The target is a YqcC-like domain-containing protein from Catenovulum, or possibly one domain of it: MERIALSKHQQIASLLTELAAALQAANLWQQHRPSAQALNSSQPFCIDTLDFHQWLQFIFIEKMQIIAEQQLTLPSQLCISPIAEDAFNEQTAPEGKILAVIKQIDALFA

The starting design is a 90-residue minibinder: PSPAERERMRLEHELAKSTAAFQKFLKSNGPPLEEATRREVQRRGEEAKEALRTKAGGLEEIVREFRRFLMRKAMRLLAEHLREMARAAQ

Computed backbone of the complex, before any changes:
Amino acid sequence: MERIALSKHQQIASLLTELAAALQAANLWQQHRPSAQALNSSQPFCIDTLDFHQWLQFIFIEKMQIIAEQQLTLPSQLCISPIAEDAFNEQTAPEGKILAVIKQIDALFA
Amino acid sequence: PSPAERERMRLEHELAKSTAAFQKFLKSNGPPLEEATRREVQRRGEEAKEALRTKAGGLEEIVREFRRFLMRKAMRLLAEHLREMARAAQ
């Protein structure tokens, strides 16, 4: 069995699972979806009504999971840490863990 | 420094920190922004800085409004980018 390295798609899928778990541990994971209009990424005003953690759950994780699962072309650049650092307080344990996972995701696209 | 001066300095720091985070985001994700949008962000930042220097009250709201504006711009840009990349799954 040849094991040189996990693919980027596999590494991203693993980190997305960790991000979802970190959001759940921080009590920032919702059971009920926002409306389809609020979630439609083609309607920018609806995105403006989401909190950042809702955006992570319902836009970022979902779209990136599709990309990873279907082995679609990955972005050549992606960096969300600067915005996440403004949104989360690294000094609190739950939000610090969320930031740490986001930084690991960014490192795959460095 | 007086309590009011210390609060103004703290808010100026928060404004600068948020501006720097957004600029880092732009550099890290390439230059997809139109020039008009880039100028709007810079203009809004300068207006917020001037308001902090000249107004007697409402200083926290000035910083909060600017940070909210930046956050929404960043989230909109990221969502558009991710939507393009996931469209093959539709």

The site combines helical and loop residues of the target. The binder's third helix lies across target W55, F60, M64 and their neighbors, while its first helix meets target C79, P82, I83 and D86. All structures and effects described here are model predictions, untested by experiment. Mutations are always in the binder, and each mutant is compared with the baseline, the best design so far.

The predicted binding verdict for R76I is steady. Binder R76, in the third helix, packs against target P44 and forms a salt bridge with target D48. Isoleucine loses the charge and only grazes P44, which suggests that the bridge contributes little.

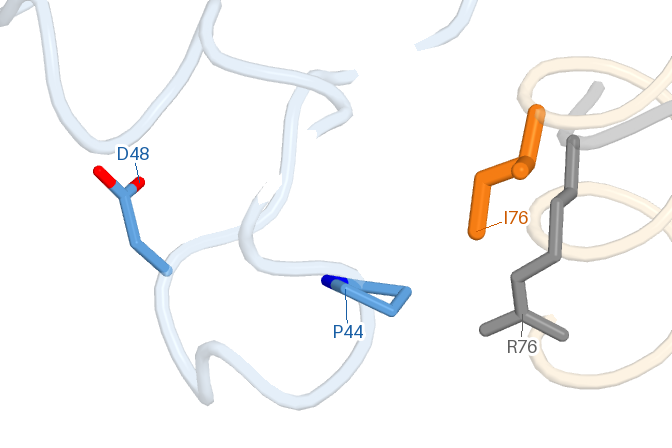
R76I beside target P44 and D48, with the old side chain gray, the new one orange and target residues blue. In every panel, a dashed line is a polar contact in that particular model; the description keeps to bonds found in a majority of the models.

F25Y makes predicted binding no different. In the first helix, phenylalanine rests on target I83, whereas the more polar tyrosine just brushes target C79. Nearby contacts rearrange: binder N29 loses its hydrogen bond to the C79 backbone, while the binder S28 backbone gains one to target S76. These changes may offset each other.

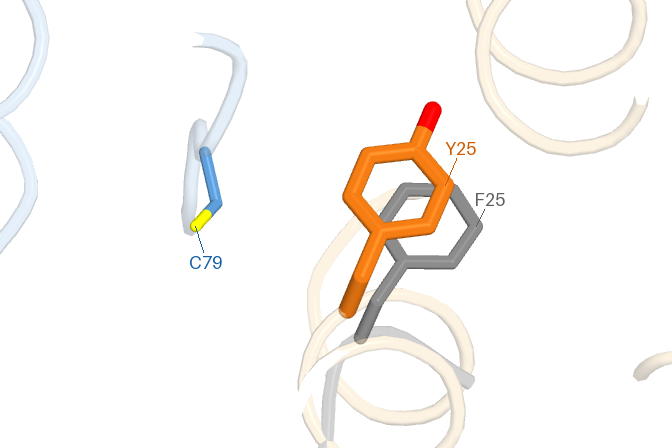
F25Y near target C79, with the old binder laid onto the new pose.

Adding K27Y/N29L should make binding no different. Both lie in the first helix. Lysine has no lasting target contact, and tyrosine hardly reaches target Q77. Leucine gives up the asparagine's packing on target L78 and C79 and its hydrogen bond to the C79 backbone, so these appear dispensable in this mutant.

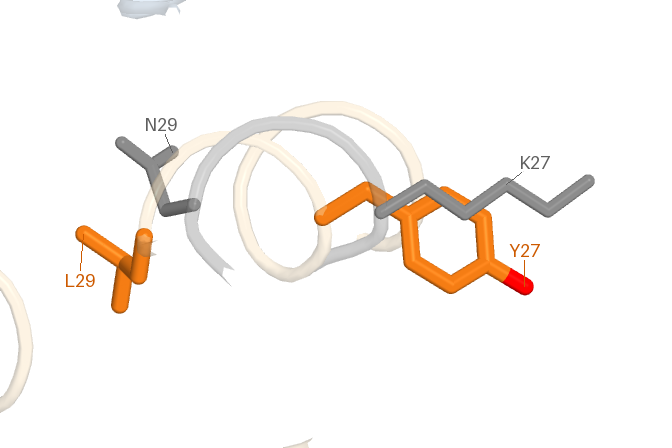
K27Y/N29L, with the old binder laid onto the new pose and no target residue close enough to draw.

For R67N, the computed verdict is steady. The shorter, neutral asparagine loses the salt bridge from the third helix to target D86, and binder A74 slips off target I83. An exposed ion pair competes with water, which may be why losing this one costs little.

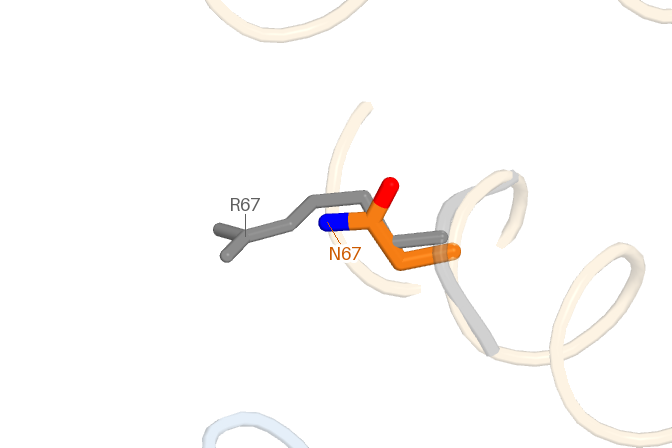
R67N, with the old binder laid onto the new pose and no target residue close enough to draw.

R76E leaves predicted binding about the same. Glutamate trades the arginine's contacts with target P44 and D48 for packing on target F45. Even reversing the charge is tolerated here.

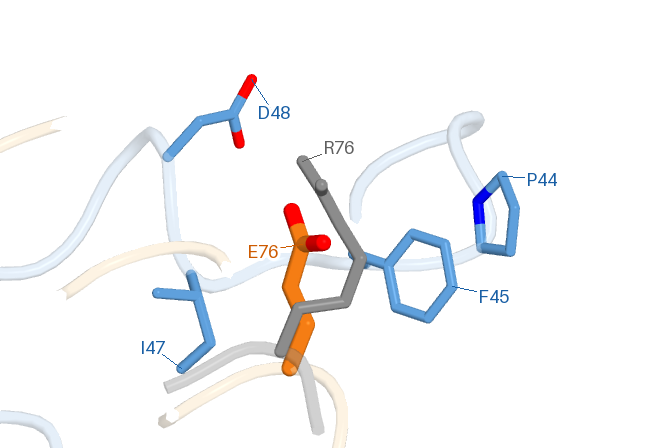
R76E with target P44, F45, I47 and D48.

Adding R76Q should make no real difference to binding. Glutamine loses both the P44 packing and the D48 bridge and finds no regular partner on the target. With hydrophobic, acidic and neutral polar replacements all tolerated, binder position 76 seems to carry little of the interface. The starting design remains the baseline.

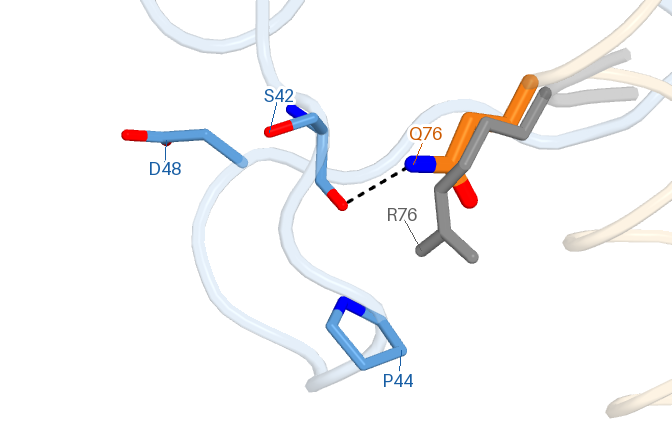
R76Q with target S42, P44 and D48.

The predicted verdict for S28L/L78E/M85Q/A89L is weaker binding. In the baseline, binder S28 touches target C79. Along the third helix, binder L78 sits against target W55, L78 and I80, binder M85 against target L74 and P75, and binder A89 against target L72. The mutant cannot be placed reliably, so its contacts are unknown. Burying a glutamate among hydrophobic side chains is a plausible cause, although the four mutations cannot be separated.

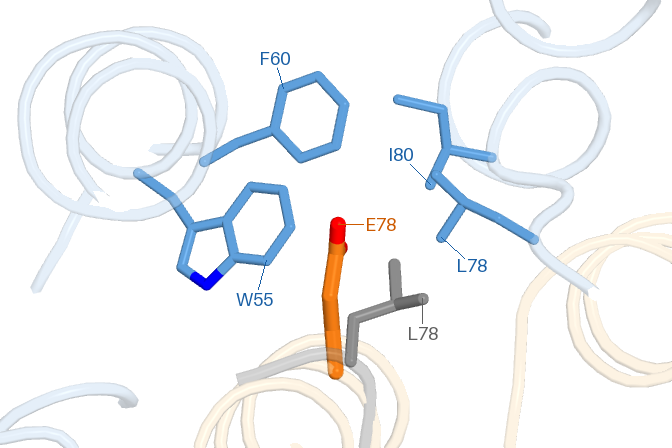
L78E among target W55, F60, L78 and I80, with the mutant laid onto the earlier design's pose.

A86I makes predicted binding much stronger. Near the end of the third helix, alanine only skims target K63, I67 and L72. Isoleucine packs against target K63, I66 and I67, although binder L82 loses contact with target F60. The larger, branched side chain probably fills vacant space and shields hydrophobic surface from water. This mutant becomes the baseline.

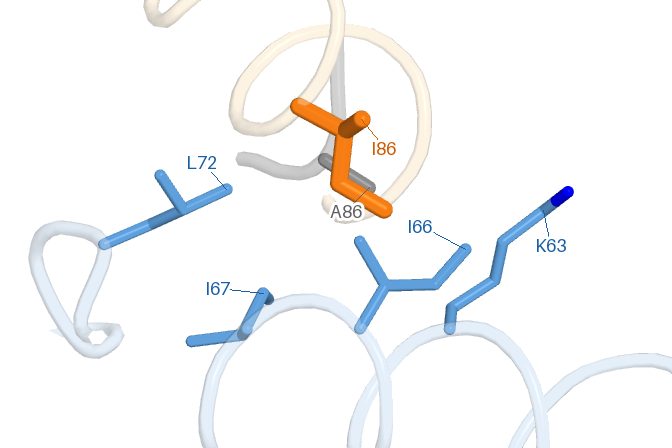
A86I with target K63, I66, I67 and L72.

Adding A79T/R83D should make binding tighter. Both are in the third helix. Threonine keeps the alanine's packing on target I59, reaches target S41 and hydrogen bonds to target W55. Binder R83 hydrogen bonds to target N40 and the L39 backbone, but puts a positive charge near target K63. Aspartate instead packs and forms a salt bridge with K63, and hydrogen bonds to S41. Turning repulsion into attraction probably helps, though the threonine may contribute too. Both are carried forward.

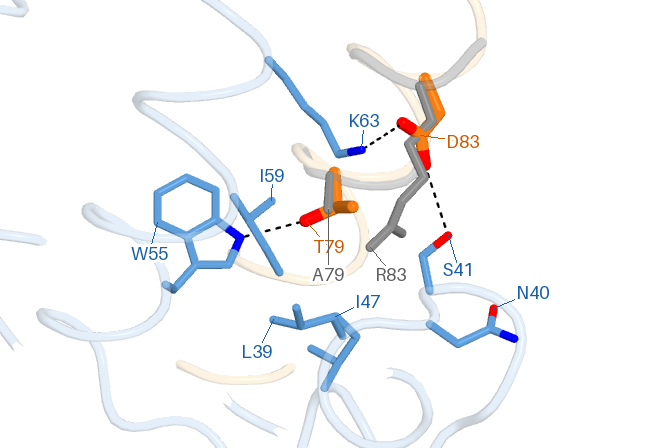
A79T/R83D with target L39, N40, S41, I47, W55, I59 and K63.

For F25W/K27N/R67Y/L82F, the modelled verdict is weaker binding. Tryptophan leaves target I83 to pack on target C79 and hydrogen bond to its backbone, while asparagine, like lysine, merely grazes target Q77. Tyrosine replaces the salt bridge to target D86 with packing and a hydrogen bond to the target P82 backbone. Phenylalanine extends the leucine's contacts with target K63 and M64 to W55, F60 and L78. Meanwhile binder A21 and K24 lose target P82, and binder S28 loses C79. The added bulk may displace the first helix, but no single mutation can be blamed.

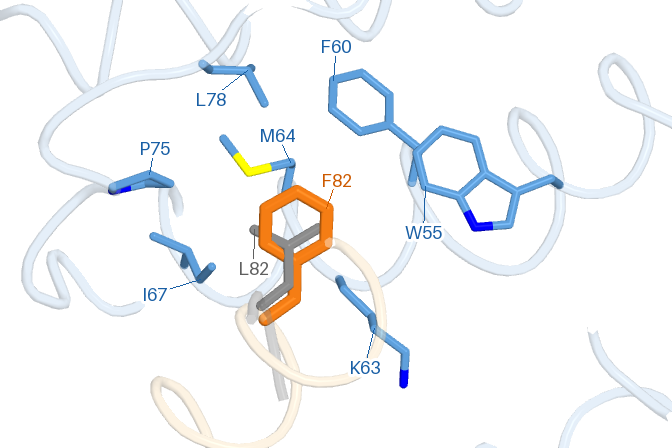
L82F with target W55, F60, K63, M64, I67, P75 and L78.

R72A/K73T makes predicted binding stronger. In the third helix, arginine packs on target D48 and hydrogen bonds to its backbone, whereas alanine barely reaches target C46. Neither residue at binder position 73 holds a target contact. Binder T79 and D83 also lose target S41, and binder N29 loses target L78, so the contacts do not explain the gain. The pair joins the baseline.

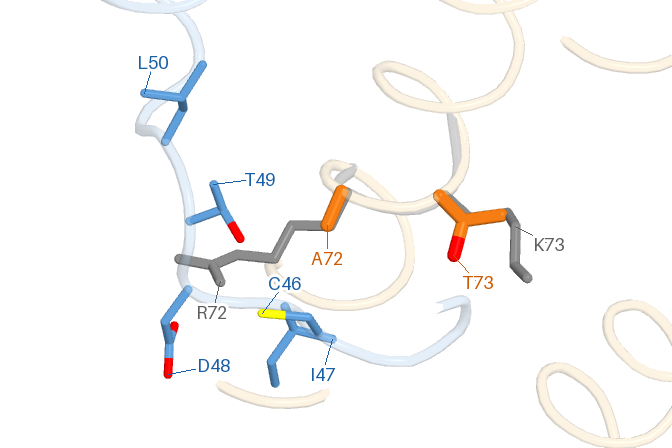
R72A/K73T with target C46, I47, D48, T49 and L50.

Adding E34P should leave binding unchanged. Proline restricts the backbone of a binder loop, but neither it nor the glutamate engages the target. Binder N29 regains its packing on target L78, to no evident benefit, and the mutation is not kept.

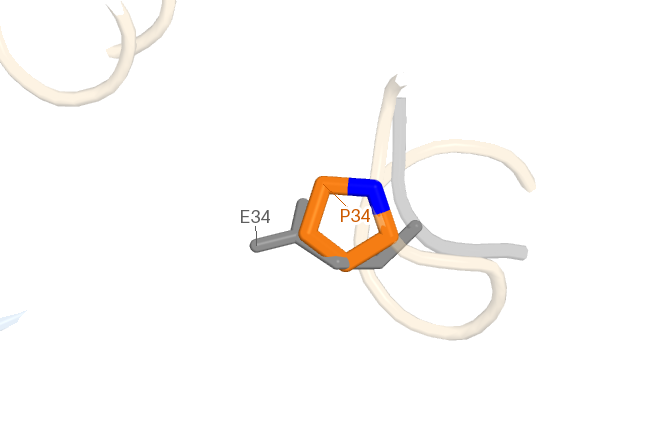
E34P, with no target residue close enough to draw.

The predicted verdict for K27E/P31F/L59A/E65R is improved binding. Position 27 is in the binder's first helix, 31 in a loop, and 59 and 65 in the third helix. None holds a target contact before or after. Elsewhere, binder L82 regains target F60 and binder M85 loses target L74. An indirect effect on the fold or its seating is possible, but the cause is unclear. All four enter the baseline.

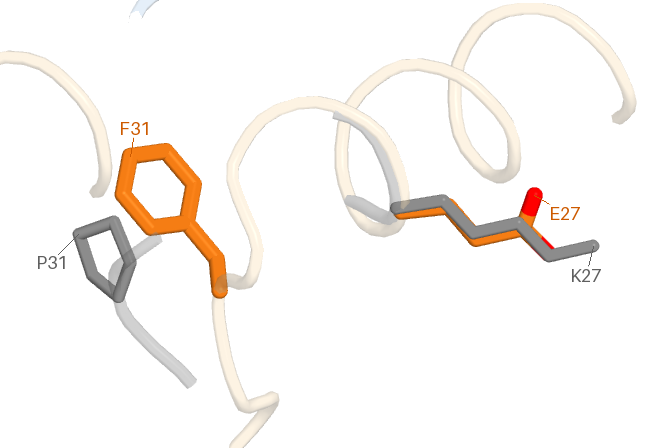
K27E and P31F, with no target residue close enough to draw.

R67M/F69Y/M71W/L82F makes predicted binding much weaker. All lie in the third helix. Methionine loses the salt bridge to target D86, and tyrosine preserves the packing on target F45. Tryptophan keeps target I83 and A87 but loses F52. Phenylalanine adds target W55 and L78 to the leucine's F60, K63 and M64. Because R67N was tolerated earlier, crowding by the larger rings is a likelier explanation than the lost bridge. Both mutants containing L82F fare worse, though neither isolates it.

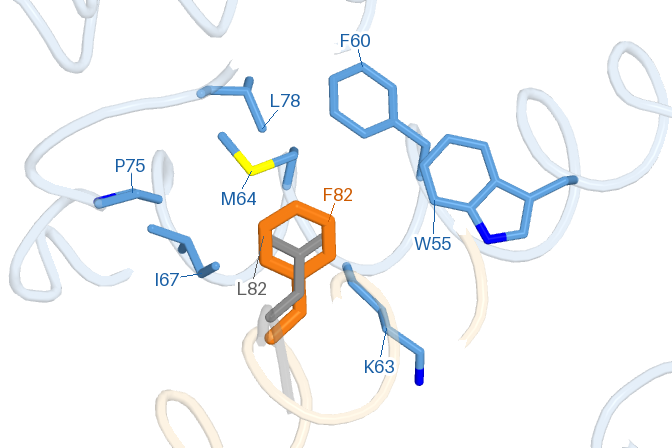
L82F with target W55, F60, K63, M64, I67, P75 and L78.

Adding R68Y/L82R should make binding much weaker. In the third helix, tyrosine exchanges a salt bridge with target D51 for packing on target I47 and hydrogen bonds to target T49. Arginine at binder position 82 loses target F60 and M64, retaining only K63. A positive charge probably suits this hydrophobic patch beside a lysine poorly, although losing the D51 bridge may also matter.

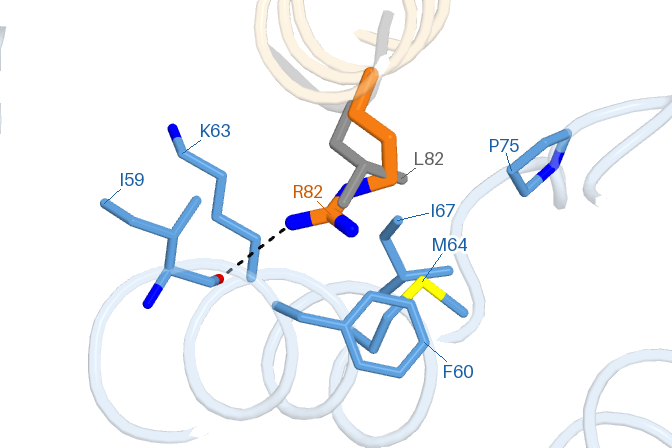
L82R with target I59, F60, K63, M64, I67 and P75.

For F25Y/A74K, the computed verdict is much weaker binding. Both binder positions pack on target I83 before and after, and the lysine adds a salt bridge to target D86. Further along the third helix, binder L78 takes over target F60 from binder L82. Since F25Y alone was neutral in an earlier baseline, suspicion falls on A74K: a long, charged side chain may fit badly where alanine sits close against I83.

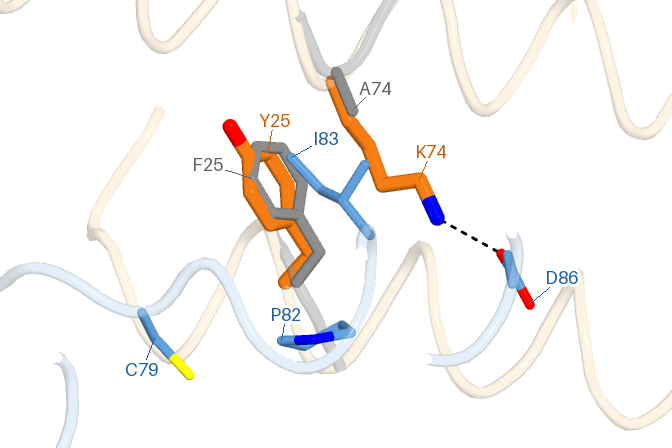
F25Y/A74K with target C79, P82, I83 and D86.

M75F/R76D makes predicted binding no different. In the third helix, phenylalanine retains the methionine's target F52 and W55 and adds L50, D51 and I83. Aspartate only brushes the target loop around S42, much as arginine does in this baseline. Binder M71 loses target F52 and A87, so the ring may largely redistribute packing between neighbors. The baseline stands.

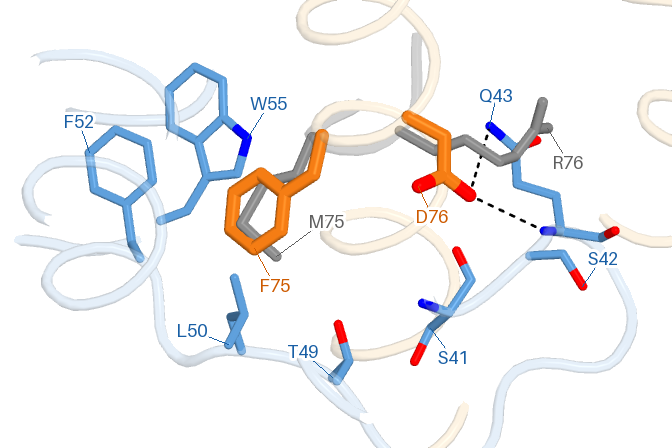
M75F/R76D with target S41, S42, Q43, T49, L50, F52 and W55.

The best design carries K27E/P31F/L59A/E65R/R72A/K73T/A79T/R83D/A86I and is predicted to bind far better than the start, with a confidently modelled interface: PSPAERERMRLEHELAKSTAAFQKFLESNGFPLEEATRREVQRRGEEAKEALRTKAGGAEEIVRRFRRFLMATAMRLLTEHLDEMIRAAQ

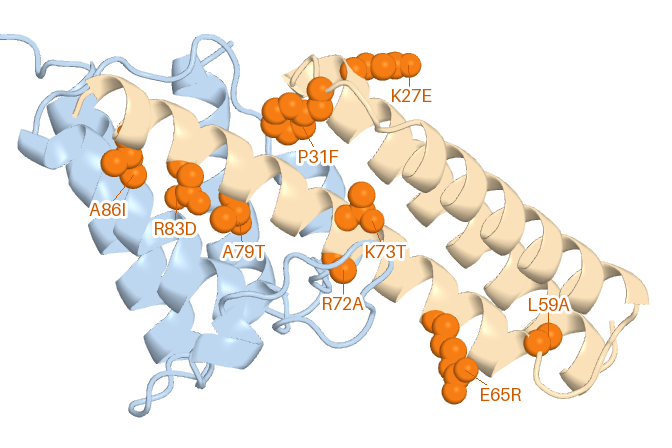
The final complex, with the target pale blue, the binder pale orange and side chains that differ from the start shown as orange spheres.

For this target, the predictions favor a hydrophobic stripe along the binder's third helix. Binder M71 and M75 cover target F52, binder L78 meets target W55 and I80, and binder L82 meets target F60 and M64. The clearest single gain comes from a branched hydrophobic residue at binder position 86, against target I66 and I67. Beside the stripe, the favored pair is threonine at 79, hydrogen bonding to target W55, and aspartate at 83, facing target K63. Binder F25 and a small residue at 74 cover target I83, and binder R68 is best left paired with target D51. Binder position 76 accepts varied side chains, and the salt bridge from 67 appears optional.

The predictions argue against charges at binder positions 74, 78 and 82, and against adding several bulky rings at once, though this evidence comes from combined mutations. Extra contacts alone do not ensure tighter predicted binding; what appears to count is matching each side chain to the space and charge it faces.